The target was an HTH luxR-type domain-containing protein from Bacteroidota.

Target sequence: MKKDTKWENITERELEVLDLLSRGYNSKAIAEQLFISPNTVEFHRRQLLKKTESRNIAELIGNAYRQGIL

Starting nanobody, numbered sequentially along the chain: QVQLVESGGGLVQAGDSLRLSCAASGRVFHLYSMGWFRQALGKEREFVAVINGNGGETYYTDSVKGRFTISRDNAKNTVYLQMNSLKPEDTAVYYCARMMPFGPDLEDILKAAQYWGQGTQVTVSS

Modelled complex:
């Protein structure tokens, strides 16, 4: 599979959110873990989906595994 | 910010071994590729070794293959370089670097290093 440059634009905060999503955390639990608001977590989730061209969280996590990030 | 601290350098004789360590900060250390680079006096910084986040993929410059081993301990946020059969031409300042989360093309590996440590001197006498 060729390398996908879309993932080069993922921020460290977005990677932290992705990691917690992959562990089954919901937005409220992520917000508590990262000491940010749930609205901020939702923003990061939307950015992850947009930047990776993923339709939903399940596809996002699957794409992350295919890229070797997770 | 990101902190990278190398240790383990020193003065040794040809044929000796050294192990370098790099302590890194960050919640998602385990997702980042990590690299070792070196710079000899009067020369450009060059790639030595890189390891991906989970440790399953490693790559080495040709001159160190079979002698150097990169490894990592994600529980300790640490990456290592085991250097065996050291030669005088291995003399350099060795730098730890945090790379992009997925590995870059090896041809552009210097471009993929985002953060650098301060370096640790390795000197190999004949």
């Amino acid at each position: 599979m060729k390398k996908d440059t879309k993932w080069e634009n993922i921020t460290e905060r977005e990677l932290e959110v992705l990691d917690l999503l992959s562990r089954g955390y919901n937005s409220k639990a992520i917000a508590e873990q990262l000491f940010i608001s749930p609205n901020t977590v939702e923003f990061h989730r939307r950015q992850l989906l947009k930047k990776t061209e993923s339709r939903n969280i399940a596809e996002l996590i699957g794409n992350a595994y295919r890229q070797g990030i997770l | 910010q990101v902190q990278l601290v190398e240790s383990g350098g020193g003065l040794v004789q040809a044929g000796d071994s050294l192990r370098l360590s790099c302590a890194a900060s960050g919640r998602v250390f385990h997702l980042y590729s990590m690299g070792w680079f070196r710079q000899a006096l009067g020369k450009e910084r060059e790639f030595v070794a890189v390891i991906n986040g989970n440790g399953g993929e490693t790559y080495y410059t040709d001159s160190v293959k079979g002698r150097f081993t990169i490894s990592r301990d994600n529980a300790k946020n640490t990456v290592y370089l085991q250097m065996n059969s050291l030669k005088p031409e291995d003399t350099a300042v060795y730098y730890c670097a945090r790379m992009m989360p997925f590995g870059p093309d090896l041809e552009d590996i210097l471009k993929a290093a985002q953060y650098w440590g301060q370096g640790t001197q390795v000197t190999v006498s004949s």

All structures and effects on binding described here were computed rather than measured.

The first round tested P104T in the nanobody's CDR3, where the proline's backbone hydrogen-bonded to target K3. The prediction was no appreciable change in binding. The threonine kept no persistent contact, suggesting that this bond contributed little, and the starting design remained the incumbent.

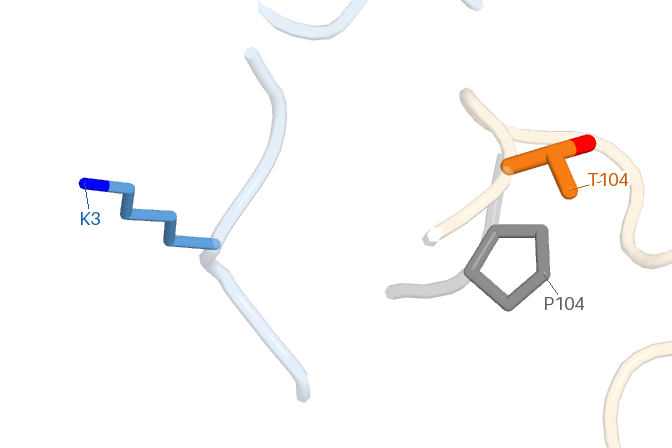
P104T near target K3, with the old side chain gray, the new one orange and target residues blue. Throughout, dashed lines are the polar contacts of just the one model drawn; a bond that most other predictions lack is treated as absent in the text.

The second round combined V28Y/D105E. In CDR1, V28 lay against target L15 and E16, while D105 in CDR3 only grazed target K3. We would expect binding on par with the incumbent's. The pose shifted, placing Y28 against target E16 and L34, and E105 against target K2. Binder L31 reached target D19 and binder Q114 hydrogen-bonded to target E12, but binder R27 lost its packing against target E16 and L34. Gains and losses apparently cancelled, and neither change was kept.

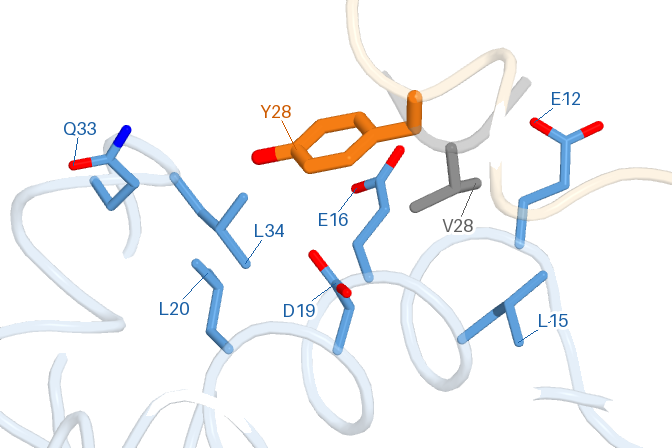
V28Y with target E12, L15, E16, D19, L20, Q33 and L34.

H30P/G103S altered a CDR1 histidine that hydrogen-bonded to target D19 and a CDR3 glycine whose backbone bonded to target K3. In the model, this variant engaged the target less strongly than the incumbent did. It could not be placed reliably. Proline cannot donate a hydrogen bond and constrains the backbone, making it a plausible cause, although this round did not separate the two changes.

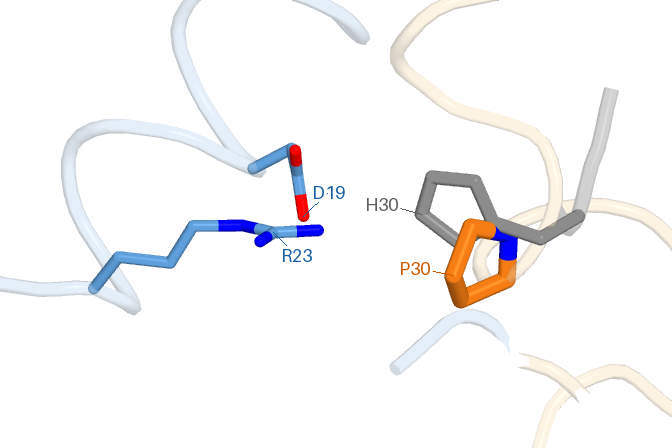
H30P with target D19 and R23.

Next came H30K/Y32K/P104E/D105W. In CDR1, H30 bonded to target D19 and Y32 rested on target L15; in CDR3, P104 and D105 met target K3 through a backbone bond and a glancing contact, respectively. The variant was predicted to be a weaker binder than the incumbent. Its position on the target was uncertain. Lysine may have been a poor substitute for an aromatic ring beside a leucine, but any of the changes could have contributed.

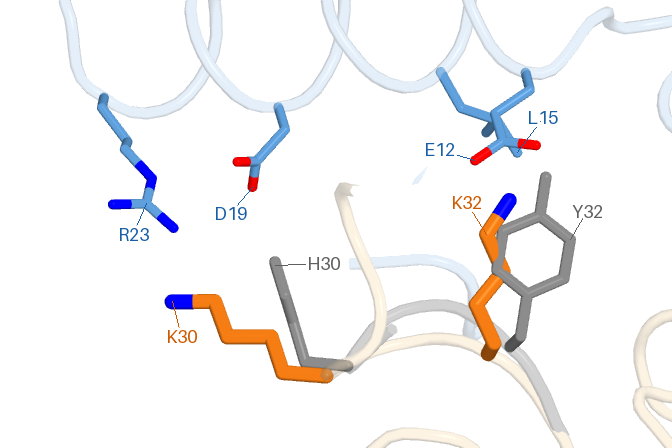
H30K and Y32K, laid onto the earlier design's pose, with target E12, L15, D19 and R23.

M100L/K111R changed two CDR3 residues at the margin of the interface: M100 brushed target E8, and K111 had no regular partner. Computed affinity turned out higher, and the variant became the incumbent. Neither new side chain held a persistent target contact, so the contacts did not explain the gain.

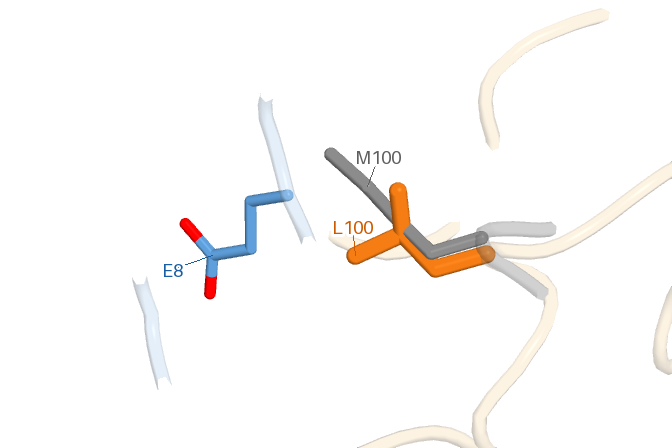
M100L near target E8.

Y32F/D105N removed the hydroxyl from the tyrosine lying on target L15 and the charge from the aspartate skirting target K3. With these in place, modelled binding was weaker than for the incumbent. No dependable complex emerged. Either the hydroxyl or the negative charge may have mattered more than these contacts implied.

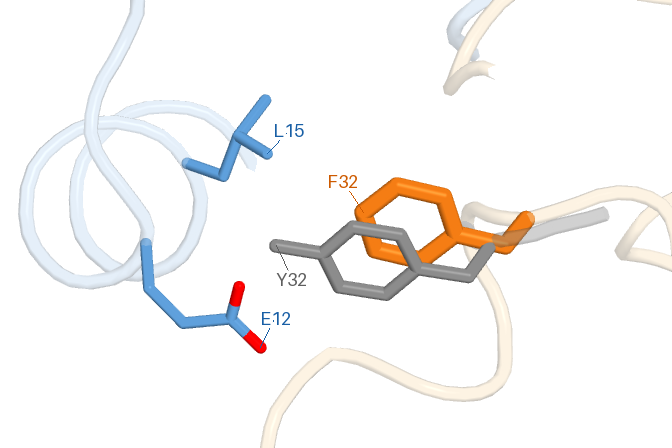
Y32F with target E12 and L15.

G103S was then tried alone, at the glycine whose backbone bonded to target K3. The prediction was essentially unchanged binding, and the glycine stayed. The serine made only faint contact with that lysine, so the bond appeared dispensable. This also pointed to H30P as the likelier cause of the third round's decline.

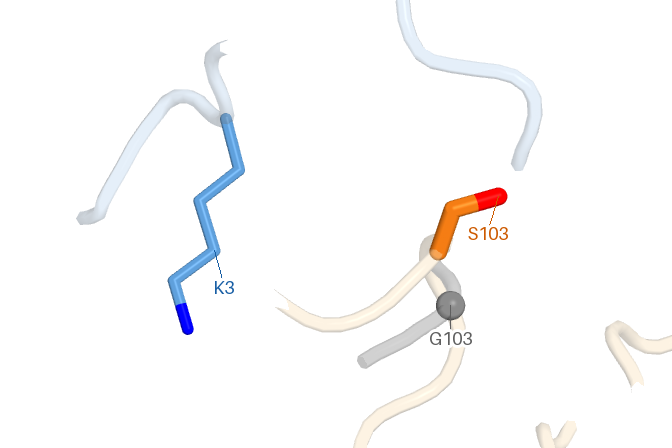
G103S near target K3.

R27M/V28K/Y32W/D105N fell mostly in CDR1. Binder R27 lay against target E16 and L34, V28 against E12, L15 and E16, and Y32 against L15, while binder D105 grazed target K3. We would expect binding to be far weaker than the incumbent's. The variant had no well-defined placement. Putting a long, charged lysine and a bulkier ring around target L15 may have spoiled a close fit, though no single change could be blamed.

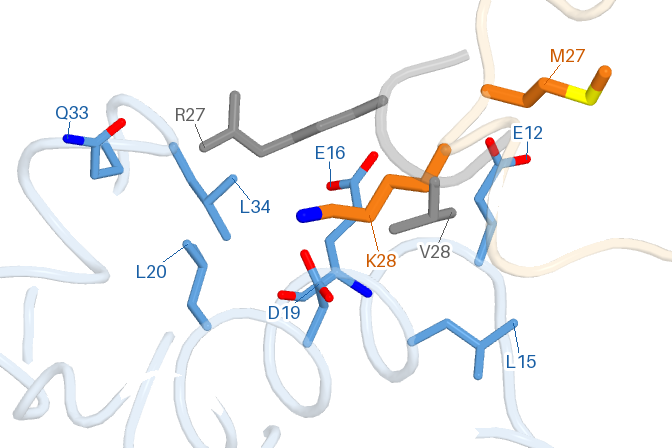
V28K and R27M, laid onto the earlier design's pose, with target E12, L15, E16, D19, L20, Q33 and L34.

L31Y replaced a CDR1 leucine that touched target L15 and L70. The modelled variant engaged the target much less strongly than the incumbent did. No trustworthy pose was found. The site between these two target leucines probably suited a compact aliphatic side chain and could not accommodate a longer, rigid ring with a polar tip.

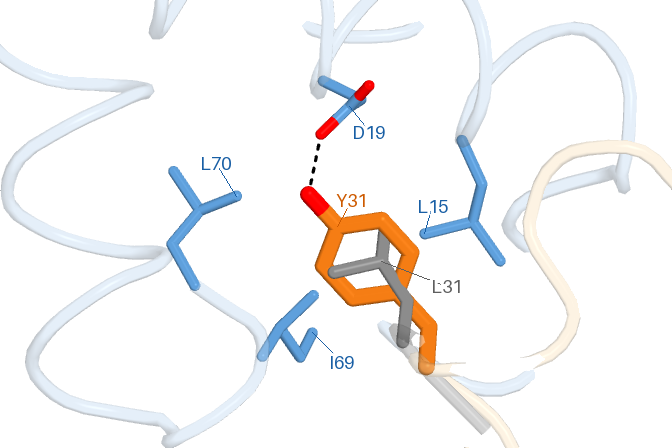
L31Y with target L15, D19, I69 and L70.

The tenth round introduced P101L/G103Y/D108E/A113V in CDR3. P101 rested on target L15 and G103 made its backbone bond to target K3, whereas D108 and A113 had no consistent partners. This variant was predicted to be a far stronger binder, and it became the incumbent with all four changes.

The pose shifted. Binder L101 settled against target W7, E8 and I69, while binder F102 gave up its contacts with W7 and E8. The new Y103 lay along target K3 and hydrogen-bonded to target E8; binder E108 and V113 made no lasting contact. Binder L100 now reached target L15 and I69, and binder Y32 gained target E12. Fuller coverage of the target's hydrophobic side chains by the adjacent leucines was a likely explanation, but the changes were not tested separately.

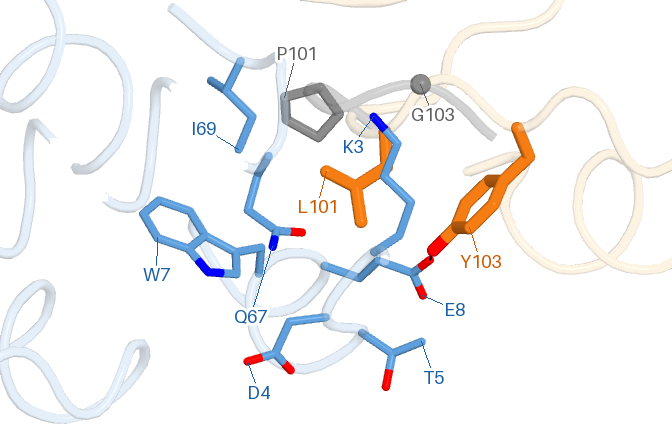
P101L and G103Y, with the earlier binder laid onto the variant's pose, beside target K3, D4, T5, W7, E8, Q67 and I69.

H30S shortened the histidine that by now hydrogen-bonded to both target D19 and R23. Computed affinity turned out much lower. The binding mode became uncertain. Histidine can donate and accept hydrogen bonds through separate ring nitrogens, which suits a neighbouring acid and base, and serine was probably too short to bridge them. The earlier proline and lysine would also have lacked this dual ability.

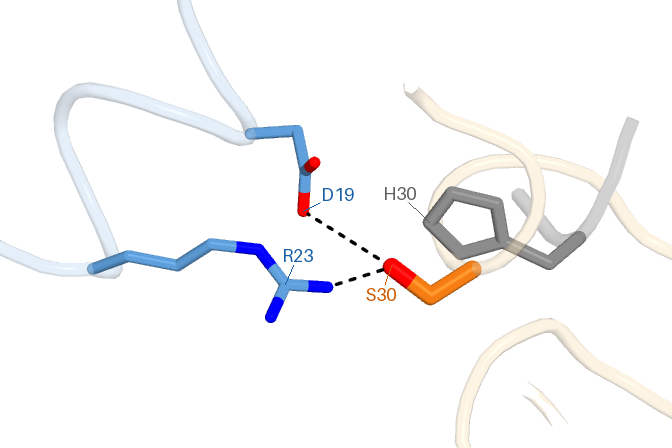
H30S with target D19 and R23.

L106E altered a CDR3 leucine with no persistent target contact. With it in place, predicted binding was stronger than for the incumbent, and the change was carried forward. The glutamate also stayed clear of the target, so direct contacts offered no explanation. An effect on the loop's conformation or overall charge was possible.

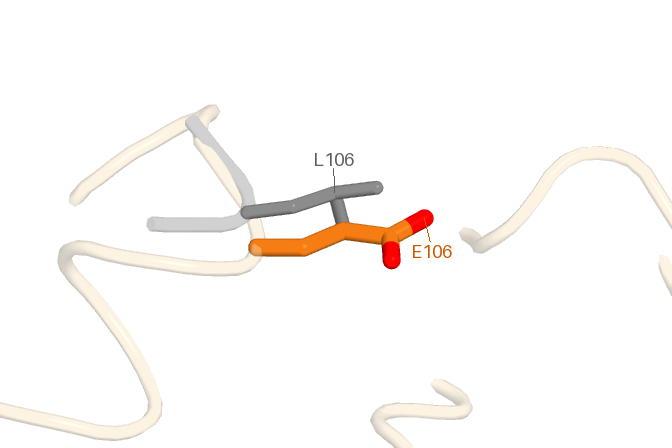
L106E, with no target residue close enough to be drawn.

Y103R exchanged the tyrosine that lay along target K3 and bonded to target E8. The prediction was a much worse binder. The arginine formed a salt bridge with E8, but binder R111 lost the bridge it had by then established with that same glutamate. The two arginines may have competed for one partner, and the added positive charge near target K3 may also have been unfavourable.

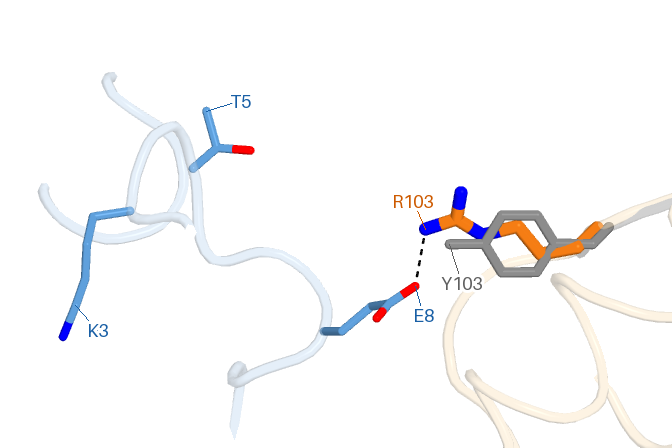
Y103R with target K3, T5 and E8.

G26H/R27W/H30Y/L100Y put rings of new sizes at four positions. Binder G26 skimmed target E12, and R27 lay against target E16 and L34 while bonding to the backbone of Q33. Binder H30 bridged target D19 and R23, and L100 covered target L15 and I69. We would expect binding to be far weaker than the incumbent's. The complex could not be modelled with confidence. Crowding was plausible, and losing the histidine might have sufficed, given the result for H30S.

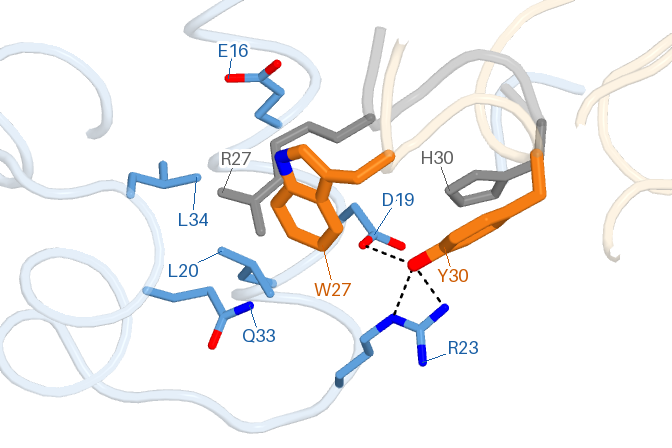
R27W and H30Y with target E16, D19, L20, R23, Q33 and L34.

V28A/Y32F/L100K/R111H spanned both contacting loops. Binder V28 touched target E12, L15, E16 and D19, and Y32 touched E12 and L15. In CDR3, L100 lay on target L15 and I69, and R111 paired with target E8. In the model, the variant engaged the target far less strongly than the incumbent did. Its orientation was unresolved. Reduced packing, a charge on a hydrophobic surface and loss of the salt bridge were all possible causes.

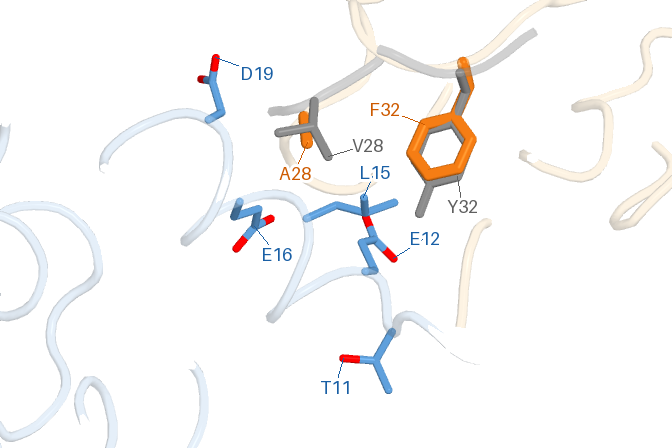
V28A and Y32F with target T11, E12, L15, E16 and D19.

Y103Q returned to the tyrosine contacting target K3 and E8. The variant was predicted to bind about as well as the incumbent, which was retained. Glutamine still lay against K3 but made no bond to E8. Neither the ring nor that bond therefore seemed essential, supporting the inference that arginine's charge had caused the earlier loss.

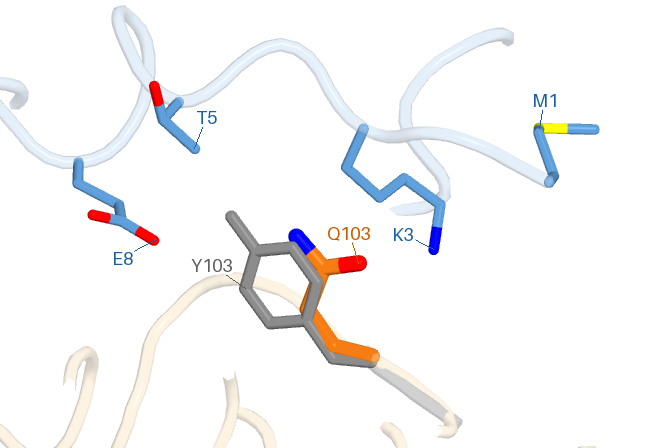
Y103Q with target M1, K3, T5 and E8.

R27Y/L101F substituted aromatic residues in both loops. Binder R27 contacted target E16, L34 and the backbone of Q33, while binder L101 sat against target W7, E8 and I69. Computed affinity turned out much lower. No reliable arrangement was obtained. Tyrosine may have failed to reproduce the arginine's reach and charge beside a glutamate, or phenylalanine may have been too large for the leucine's site.

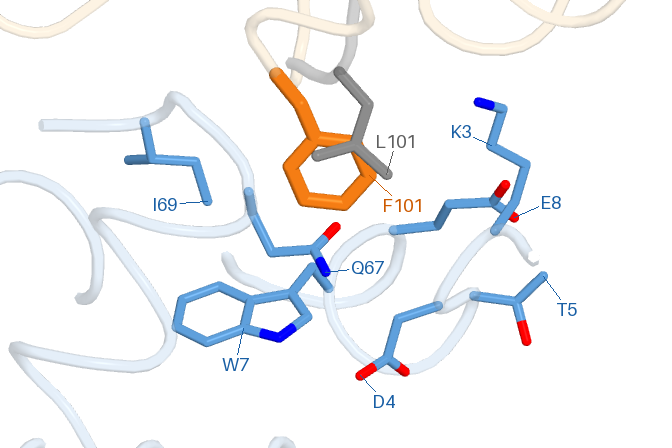
L101F with target K3, D4, T5, W7, E8, Q67 and I69.

The best design overall was the incumbent from the twelfth round, carrying M100L/P101L/G103Y/L106E/D108E/K111R/A113V. It had a confidently modelled interface and was predicted to bind far more strongly than the starting nanobody.

Final sequence: QVQLVESGGGLVQAGDSLRLSCAASGRVFHLYSMGWFRQALGKEREFVAVINGNGGETYYTDSVKGRFTISRDNAKNTVYLQMNSLKPEDTAVYYCARMLLFYPDEEEILRAVQYWGQGTQVTVSS

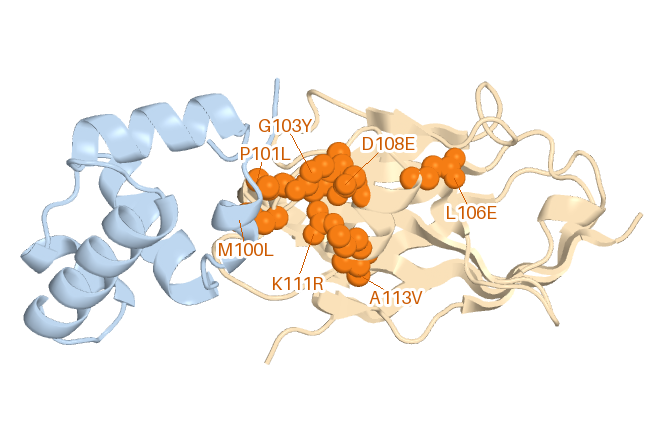
The final complex, with the target pale blue, the binder pale orange and side chains differing from the start shown as orange spheres.

Taken together, the predictions favored a binder that covered the hydrophobic surface of target W7, L15, I69 and L70 with moderately sized aliphatic side chains, supplied by V28, L31, L100 and L101, with Y32 alongside. Around this core they favored matched polar partners: binder H30 for target D19 and R23, R98 for target E12, R111 for target E8, and R27 beside target E16, Q33 and L34. The clearest single-change evidence supported keeping histidine at binder position 30 and leucine at 31. Support for R27, V28 and Y32 came only from combined changes, and R98 was never varied.

The predictions left more freedom in CDR3 near target K3, where uncharged tyrosine or glutamine served at position 103 and the backbone bonds appeared dispensable. They also favored glutamate at position 106, away from the target. They disfavored shortening H30 to serine, enlarging L31 to tyrosine, placing a second arginine beside target E8 and, less certainly, introducing lysines or larger rings into the hydrophobic core.